Researcher: The target is a VOC domain-containing protein from unclassified Gemmatimonadota, with this sequence: MITQLGNVTVVVRDLDKALKFYRDTLGLRLAFYDKENDWLCFDTGPCALSLTVPWNKRAKKLVGVRTGVSFSVVDVKATYQRLKKKKVKFHLAPRKERWGGRVANFEDPDGNQFFLLQMPSDFRK

The starting antibody Fv, numbered sequentially along each chain, is: VH: QVQLQQSGAELVKPGASVKLSCKASGYTFTSYHMNWVRQRPEQGLEWIGWIYPKFGFIQYNEKFKGKATLTTDTSSSTAYMQLSRLTSEDSAVYFCARDSPQHPLVYWGQGTLVTVSA VL: DIVMTQSPATLSVTPGDRVSLSCRASQSVRTYLHWYQQKSHESPRLLIKYATTLESGIPSRFSGSGSGSDFTLSINSVEPEDVGVYYCQNSYLTRATFGAGTKLELK

Folding the sequences together gives this model.
């Protein structure tokens, strides 16, 4: 029986370079670096975010993709400005959506793309 | 406030096993590494391993694989370390220590003395 | 595993002295190095985190410097209460490794 979404895996070219971005630049909490299995994991809440490297030729195509992953933030404008100062590449600056949320889109060093998502304060009031 | 309360001193015979406990309070137990550290008489600090209860991850110092077994009981916010096949070389003080983001060991238990004697 | 080397093993000082304790890593740990003080019969206490950041409640006479593989803990005016053993510890890849310690004692 499926109980929850436990983990999302993103494929990167080099775990050590990616670790610098996700831990040092994004500020994610590193929970485990499993060097023997080319895998590491961040505690991003109930669902973890994991990184690995391509395990075959086809897996190389998973690098530099639109992951569909959103990171929730309290203030997307503040987060955007903080990350821009750290030279993070954004494809979309903070924008308000029709349903009231605010989003931005950035990429990691390998071109994997993510959203920042701020929920509206009056959502379901 | 964060507190780590360790179990009391143990006097055990060679060949036996012992299970030490570290009861945590004042924080979300499952969201941090609980580390264990050994200090033999007049020796430095030796990292044994950690457990991350939220995801069930465990990492050991290779030296202690097969000697130490780390577990938790999340309902009681308690971490455990079982030490197996004890010898006199296992006589030491054993600390639990909780990390903080980016892994400094910020909070330490008071230590548990284990004495292995015939 | 990353080997942490501390020197000197023992340092004898007079109150008021300025002292420096060395910690060297066998490979770069960037800034993921932490310093601890352990007084006799006590648990270790975190002094400096991330090479240079003073932990809350620690006297300002303590400071840390360095990055990569060479690190220094400084005490700009030693007080009698500073007697104890000082350990460095890296946390670079979720593994912890301690140095052997530097014992600080009064002359």
């Amino acid at each position: 029986m499926i109980t929850q979404l436990g983990n999302v895996t993103v494929v990167v070219r080099d775990l050590d370079k990616a670790l610098k971005f996700y831990r040092d630049t994004l500020g994610l909490r590193l929970a485990f670096y499993d060097k023997e299995n080319d895998w590491l994991c961040f505690d991003t809440g109930p669902c973890a975010l994991s990184l690995t490297v391509p395990w075959n030729k086809r897996a190389k195509k998973l690098v530099g993709v639109r992951t569909g992953v959103s990171f929730s933030v309290v203030d997307v404008k503040a987060t955007y400005q903080r990350l821009k100062k750290k030279k993070v590449k954004f494809h979309l600056a903070p924008r308000k959506e029709r349903w009231g949320g605010r989003v931005a889109n950035f990429e990691d060093p390998d071109g994997n793309q993510f959203f920042l998502l701020q929920m509206p304060s009056d959502f379901r009031k | 406030q964060v507190q780590l309360q360790q179990s009391g001193a143990e006097l055990v015979k060679p060949g036996a096993s012992v299970k030490l406990s570290c009861k945590a309070s004042g924080y979300t137990f499952t969201s941090y590494h609980m580390n264990w550290v050994r200090q033999r008489p007049e020796q430095g600090l030796e990292w044994i391993g950690w457990i991350y209860p939220k995801f069930g991850f465990i990492q050991y110092n290779e030296k202690f694989k097969g000697k130490a077994t780390l577990t938790t009981d999340t309902s009681s916010s308690t971490a455990y370390m079982q030490l197996s096949r004890l010898t006199s070389e296992d006589s030491a003080v054993y600390f639990c220590a909780r990390d903080s983001p980016q892994h400094p060991l910020v909070y330490w238990g008071q230590g548990t003395l284990v004495t292995v004697s015939a | 595993d990353i080997v942490m080397t501390q020197s000197p093993a023992t340092l004898s000082v007079t109150p008021g002295d300025r002292v420096s304790l060395s910690c060297r890593a066998s490979q770069s740990v960037r800034t993921y190095l932490h310093w601890y003080q352990q007084k006799s019969h006590e648990s270790p206490r975190l002094l400096i985190k991330y090479a240079t950041t003073l932990e809350s409640g620690i006297p300002s006479r303590f400071s840390g410097s360095g990055s990569g593989s060479d690190f220094t803990l400084s005490i700009n005016s030693v007080e009698p209460e500073d007697v104890g053993v000082y350990y460095c510890q890296n946390s670079y890849l979720t593994r912890a490794t301690f140095g052997a310690g530097t014992k600080l004692e009064l002359k």

Modeller: All structures and binding effects here are inferred by computation rather than observed.

Researcher: L:Thr94, in the light chain's CDR-L3, touches the target's Leu30 and Phe32 and hydrogen-bonds to its Tyr33 backbone. Is L:T94Y harmful or helpful?

Modeller: Very harmful, apparently. Predicted binding is far weaker, and the complex has no reliable arrangement from which to read contacts. A tyrosine ring may be too large to sit against this strand. We keep the starting design.

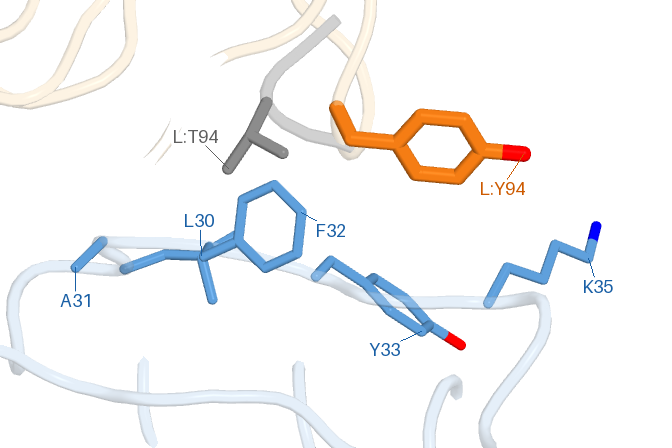
L:T94Y near the target's Leu30, Phe32 and Tyr33, with the old side chain gray, the new one orange and target residues blue. Throughout, dashed lines are the polar contacts of just the one model drawn; the discussion ignores those that don't recur across predictions.

Researcher: H:Ser31, in the heavy chain's CDR-H1, hydrogen-bonds through its backbone to the target's Arg29. Does H:S31D do anything to binding at all?

Modeller: Yes, it's predicted to strengthen it, so this candidate becomes the current lead. The contacts don't explain why. The backbone bond stays, but the aspartate sits near the target's like-charged Asp43, and L:Thr94 loses its hold on Phe32 and Tyr33. Longer-range attraction to Arg29 is one possibility.

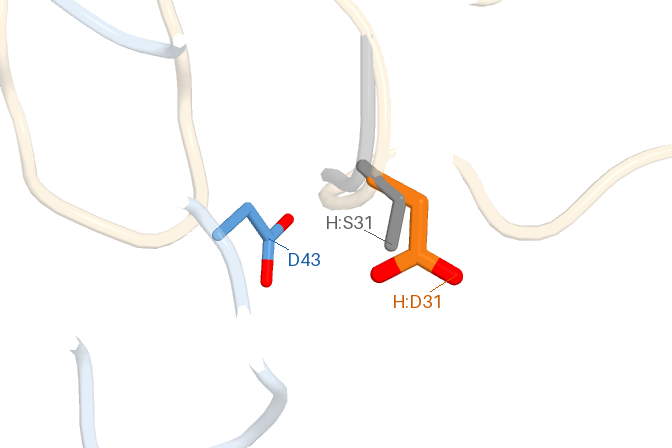
H:S31D beside the target's Asp43.

Researcher: H:Pro101, in CDR-H3, only grazes Arg29. What's the verdict on H:P101K?

Modeller: Neutral, with predicted binding about unchanged. Lysine hydrogen-bonds to the backbone of Gly27 in a target loop, and L:Thr94 regains its lost contacts, but H:Phe55 leaves the target's Ala31. The gains and losses may cancel. Proline stays.

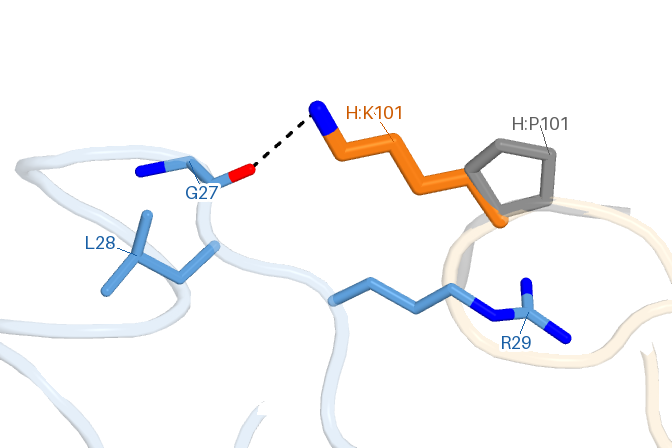
H:P101K with the target's Gly27, Leu28 and Arg29.

Researcher: L:Leu93, in CDR-L3, rests against the target's Tyr33. Does L:L93Y render the binder less effective at binding the target?

Modeller: No, more effective, according to the prediction. Tyrosine keeps that contact, extends to Asp16, Leu19 and Lys35, and hydrogen-bonds to Asp16. A ring with a polar tip seems to suit this mix of greasy and charged side chains. It joins H:S31D in the current lead.

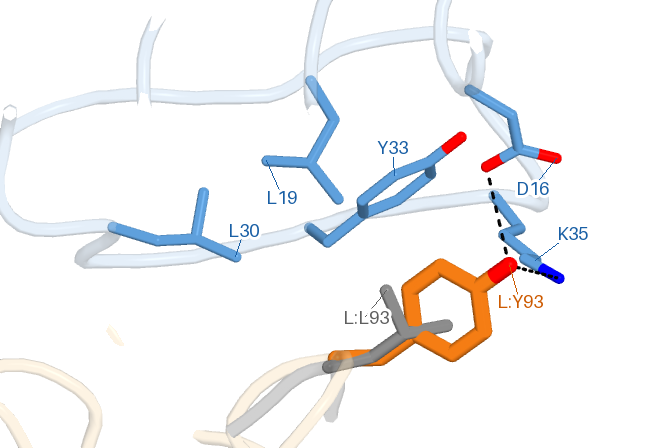
L:L93Y among the target's Asp16, Leu19, Tyr33 and Lys35.

Researcher: H:His103, in CDR-H3, lies against Arg29 and hydrogen-bonds to the Leu30 backbone. Is H:H103F harmful or helpful?

Modeller: Harmful, in the model. Phenylalanine still meets Arg29 but has no ring nitrogen to bond with Leu30, and H:Ser100 loses its backbone bond to Arg29. The exposed backbone of this target loop probably needs a polar partner, so we keep histidine.

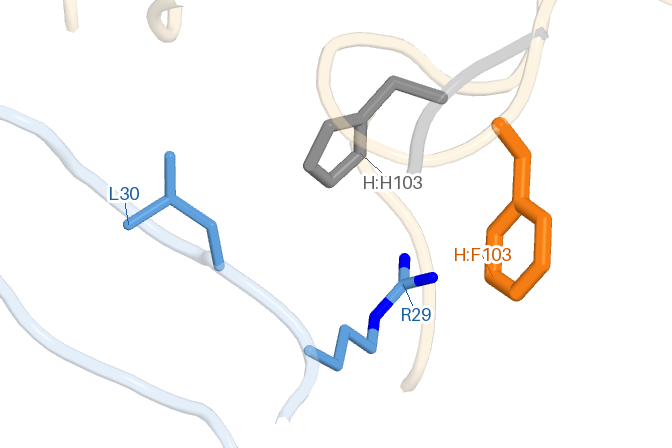
H:H103F beside the target's Arg29 and Leu30.

Researcher: L:Tyr93 bonds to Asp16 and also touches Leu19, Tyr33 and Lys35. Does L:Y93P do anything to binding?

Modeller: Yes, it greatly weakens predicted binding. Proline touches Tyr33 and makes a backbone bond to Arg23, but neighbouring L:Tyr92 loses its own bond to that arginine. Asp16, Leu19 and Lys35 are out of reach, and the rigid ring may also distort CDR-L3. Tyrosine stays.

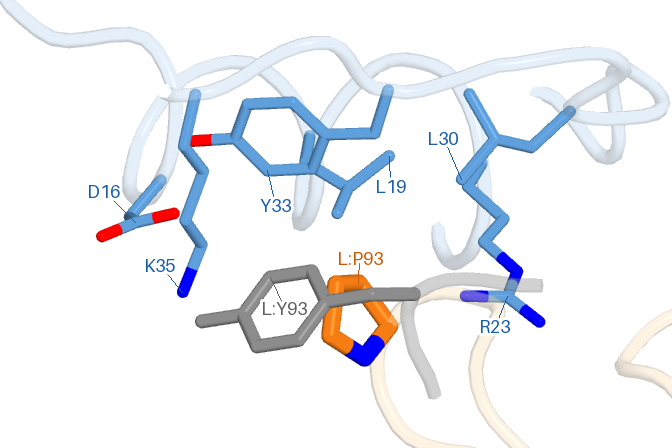
L:Y93P with the target's Asp16, Leu19, Arg23, Tyr33 and Lys35.

Researcher: H:Gln102, in CDR-H3, leans on Arg23 and hydrogen-bonds to the target's Leu28 backbone. What's the verdict on H:Q102V?

Modeller: Neutral: computed binding hardly moves, although valine makes no lasting contact with the target. Glutamine's interactions may be worth little more than the water contacts they replace. The current lead stands.

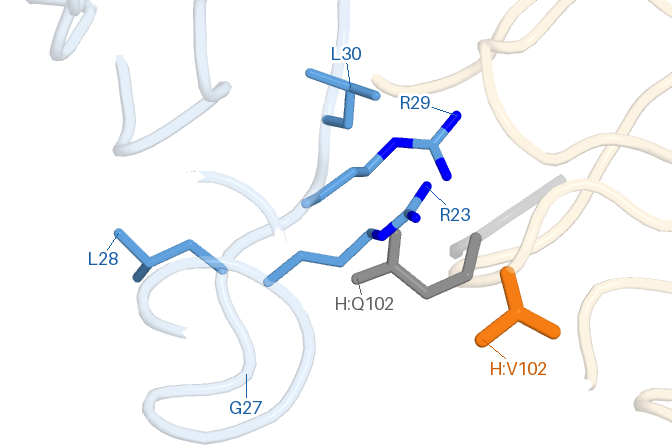
H:Q102V near the target's Arg23 and Leu28.

Researcher: H:Phe57, in CDR-H2, sits against the target's Ala31, Phe32, Trp39 and Cys41. Does H:F57G make the binder less effective?

Modeller: Yes, it's expected to be less effective. Glycine has no side chain to cover these strand residues, and nearby H:Tyr52 loses its bond to Arg29 and its packing with Asp43. The ring probably both buries a hydrophobic patch and steadies the binder's loop, and we retain it.

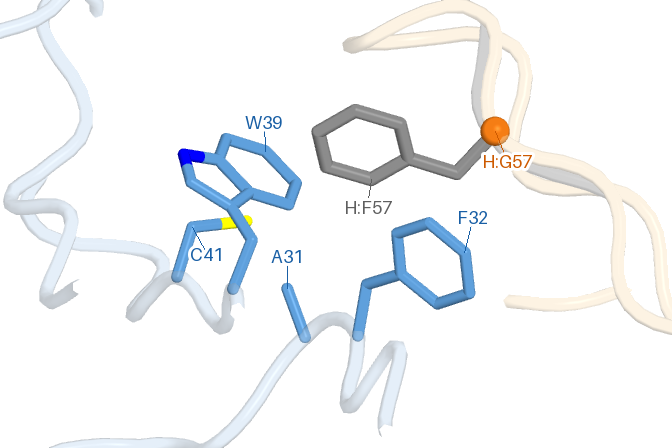
H:F57G facing the target's Ala31, Phe32, Trp39 and Cys41.

Researcher: H:Asp99, in CDR-H3, forms a salt bridge with Arg29. Is H:D99N harmful or helpful?

Modeller: Harmful, the prediction suggests. Asparagine is similar in size but uncharged, and holds no consistent target contact. The hydrogen bonds from H:Ser100 to Arg29 and H:His103 to Leu30 also go. The charge pair likely anchors CDR-H3 on this target loop, so aspartate remains.

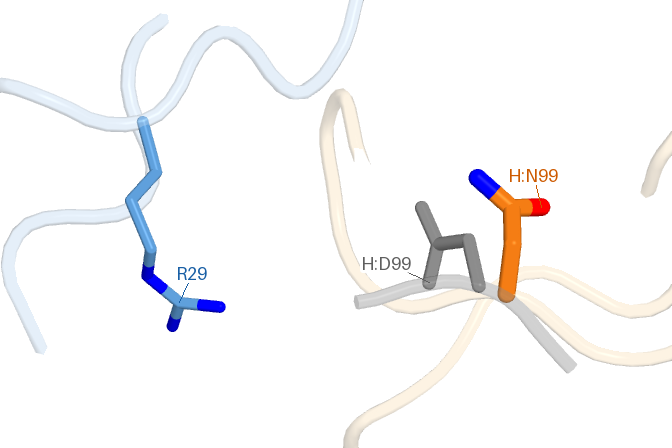
H:D99N beside the target's Arg29.

Researcher: Back to H:Pro101, with its glancing contact with Arg29. Does H:P101I affect binding at all?

Modeller: Yes, modelled binding is much weaker. Isoleucine settles against Leu30, while L:Arg30 loses touch with the target's Lys20. Those changes hardly explain so large a drop. Since lysine was tolerated, losing proline is unlikely to be the cause by itself; a branched, greasy side chain may displace the loop. The mutation is dropped.

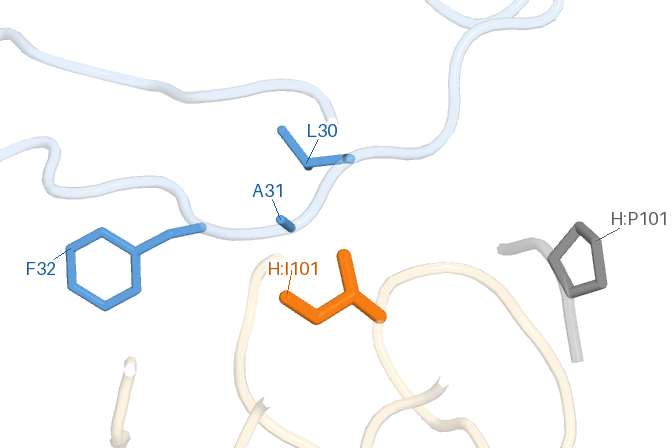
H:P101I near the target's Leu30, Ala31 and Phe32, with the old binder overlaid on the new pose.

Researcher: The current lead now carries L:L93Y, and H:Pro101 still just brushes Arg29. What's the verdict on H:P101K in this background?

Modeller: Favourable: predicted binding improves, and the mutation is carried forward. Lysine again bonds to the Gly27 backbone and now also lies along Arg29. H:Asp31 regains its backbone bond to Arg29, which had lapsed with L:L93Y, and H:Gln102 bonds to the Leu30 backbone. A flexible chain with a polar tip seems to suit this loop, though the earlier neutral result suggests the benefit depends on context.

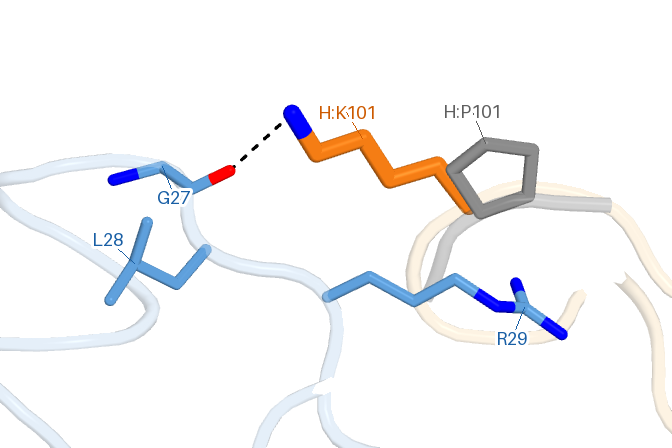
H:P101K alongside the target's Gly27, Leu28 and Arg29.

Researcher: L:Tyr92, in CDR-L3, rests on Leu19 and Arg23 of a target helix and makes a backbone bond to Arg23. Does L:Y92R render the binder less effective?

Modeller: Yes, less effective in the model. The backbone bond survives, but the ring's packing is gone, and L:Tyr93 loses a hydrogen bond it now makes to Lys35. Another positive charge near the target's Lys20 and Arg23 may also be unwelcome. We keep tyrosine.

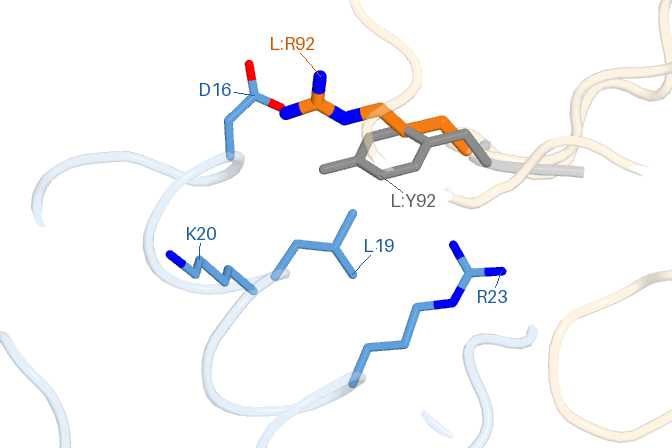
L:Y92R against the target's Asp16, Leu19, Lys20 and Arg23.

Researcher: H:Tyr52, in CDR-H2, hydrogen-bonds to Arg29 and Asp43, and its ring meets Ala31 and Asp43. Is H:Y52F harmful or helpful?

Modeller: Neither, apparently, as computed binding is much the same. Phenylalanine gives up the hydrogen bonds but preserves the packing, which suggests the hydroxyl adds little here. The current lead is unchanged.

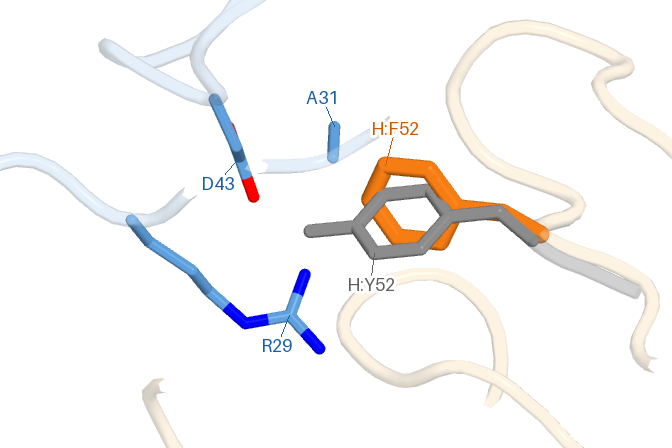
H:Y52F with the target's Arg29, Ala31 and Asp43.

Researcher: L:Tyr93 now hydrogen-bonds to Asp16 and Lys35 while lying against Leu19, Tyr33 and Lys35. Does L:Y93F do anything to binding?

Modeller: Yes, it's predicted to weaken it, so tyrosine stays. Phenylalanine still covers Leu19 and Tyr33 but no longer engages Asp16 or Lys35. Unlike the hydroxyl of H:Tyr52, this one seems to matter. Leucine and proline lack it too, and each fared worse than tyrosine.

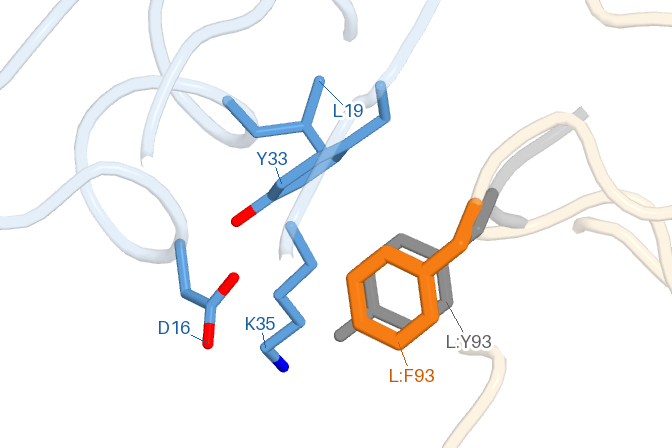
L:Y93F among the target's Asp16, Leu19, Tyr33 and Lys35.

Researcher: H:Lys54, in CDR-H2, lies against Asp43 and forms a salt bridge with it. What's the verdict on H:K54L?

Modeller: Unfavourable, with weaker predicted binding. Leucine only skims the target's Asp43 and Gly45, and H:Asp31 and H:Tyr52 lose their bonds to Arg29. A hydrocarbon side chain cannot pair with the acid on this loop, which probably accounts for the loss. We keep lysine.

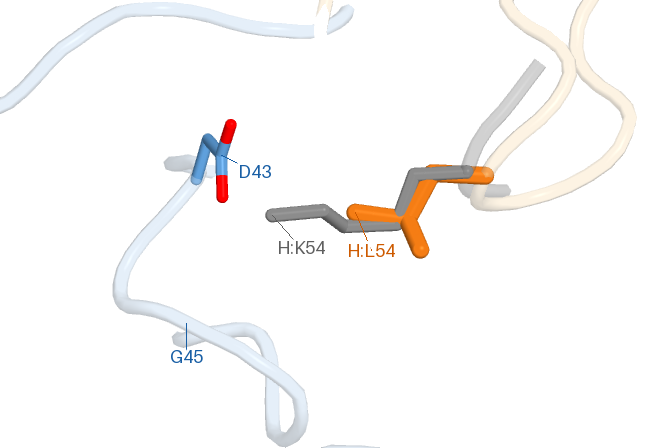
H:K54L near the target's Asp43 and Gly45.

Researcher: Which candidate is best overall?

Modeller: The one combining H:S31D, L:L93Y and H:P101K. It has a confidently modelled interface and is predicted to bind far better than the starting design. Its sequence is: VH: QVQLQQSGAELVKPGASVKLSCKASGYTFTDYHMNWVRQRPEQGLEWIGWIYPKFGFIQYNEKFKGKATLTTDTSSSTAYMQLSRLTSEDSAVYFCARDSKQHPLVYWGQGTLVTVSA VL: DIVMTQSPATLSVTPGDRVSLSCRASQSVRTYLHWYQQKSHESPRLLIKYATTLESGIPSRFSGSGSGSDFTLSINSVEPEDVGVYYCQNSYYTRATFGAGTKLELK

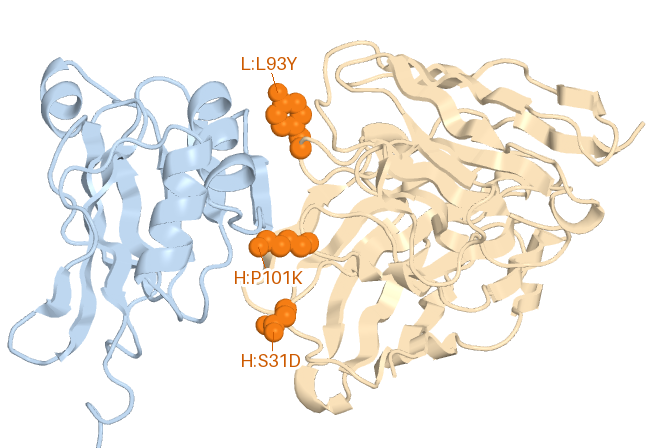
The whole final complex, with the target pale blue, the binder pale orange and side chains that differ from the start as orange spheres.

Researcher: So what does this target want from a binder?

Modeller: The predictions favour opposite charges on its loops, with H:Asp99 at Arg29 and H:Lys54 at Asp43, and polar side chains for exposed backbone, with H:His103 at Leu30 and, in the right background, H:Lys101 at Gly27. They also prefer aspartate to serine at H:31, for unclear reasons.

Aromatic rings appear to carry much of the rest: H:Phe57 over the hydrophobic strands, L:Tyr92 against the helix, and L:Tyr93 with its hydroxyl reaching Asp16 and Lys35. H:52 tolerates phenylalanine, and H:102 tolerates valine.

The predictions argue against removing either of those salt bridges, stripping out those rings, or losing the polar groups at H:103 and L:93. Above all, they disfavour a bulky tyrosine at L:94, proline at L:93 and isoleucine at H:101.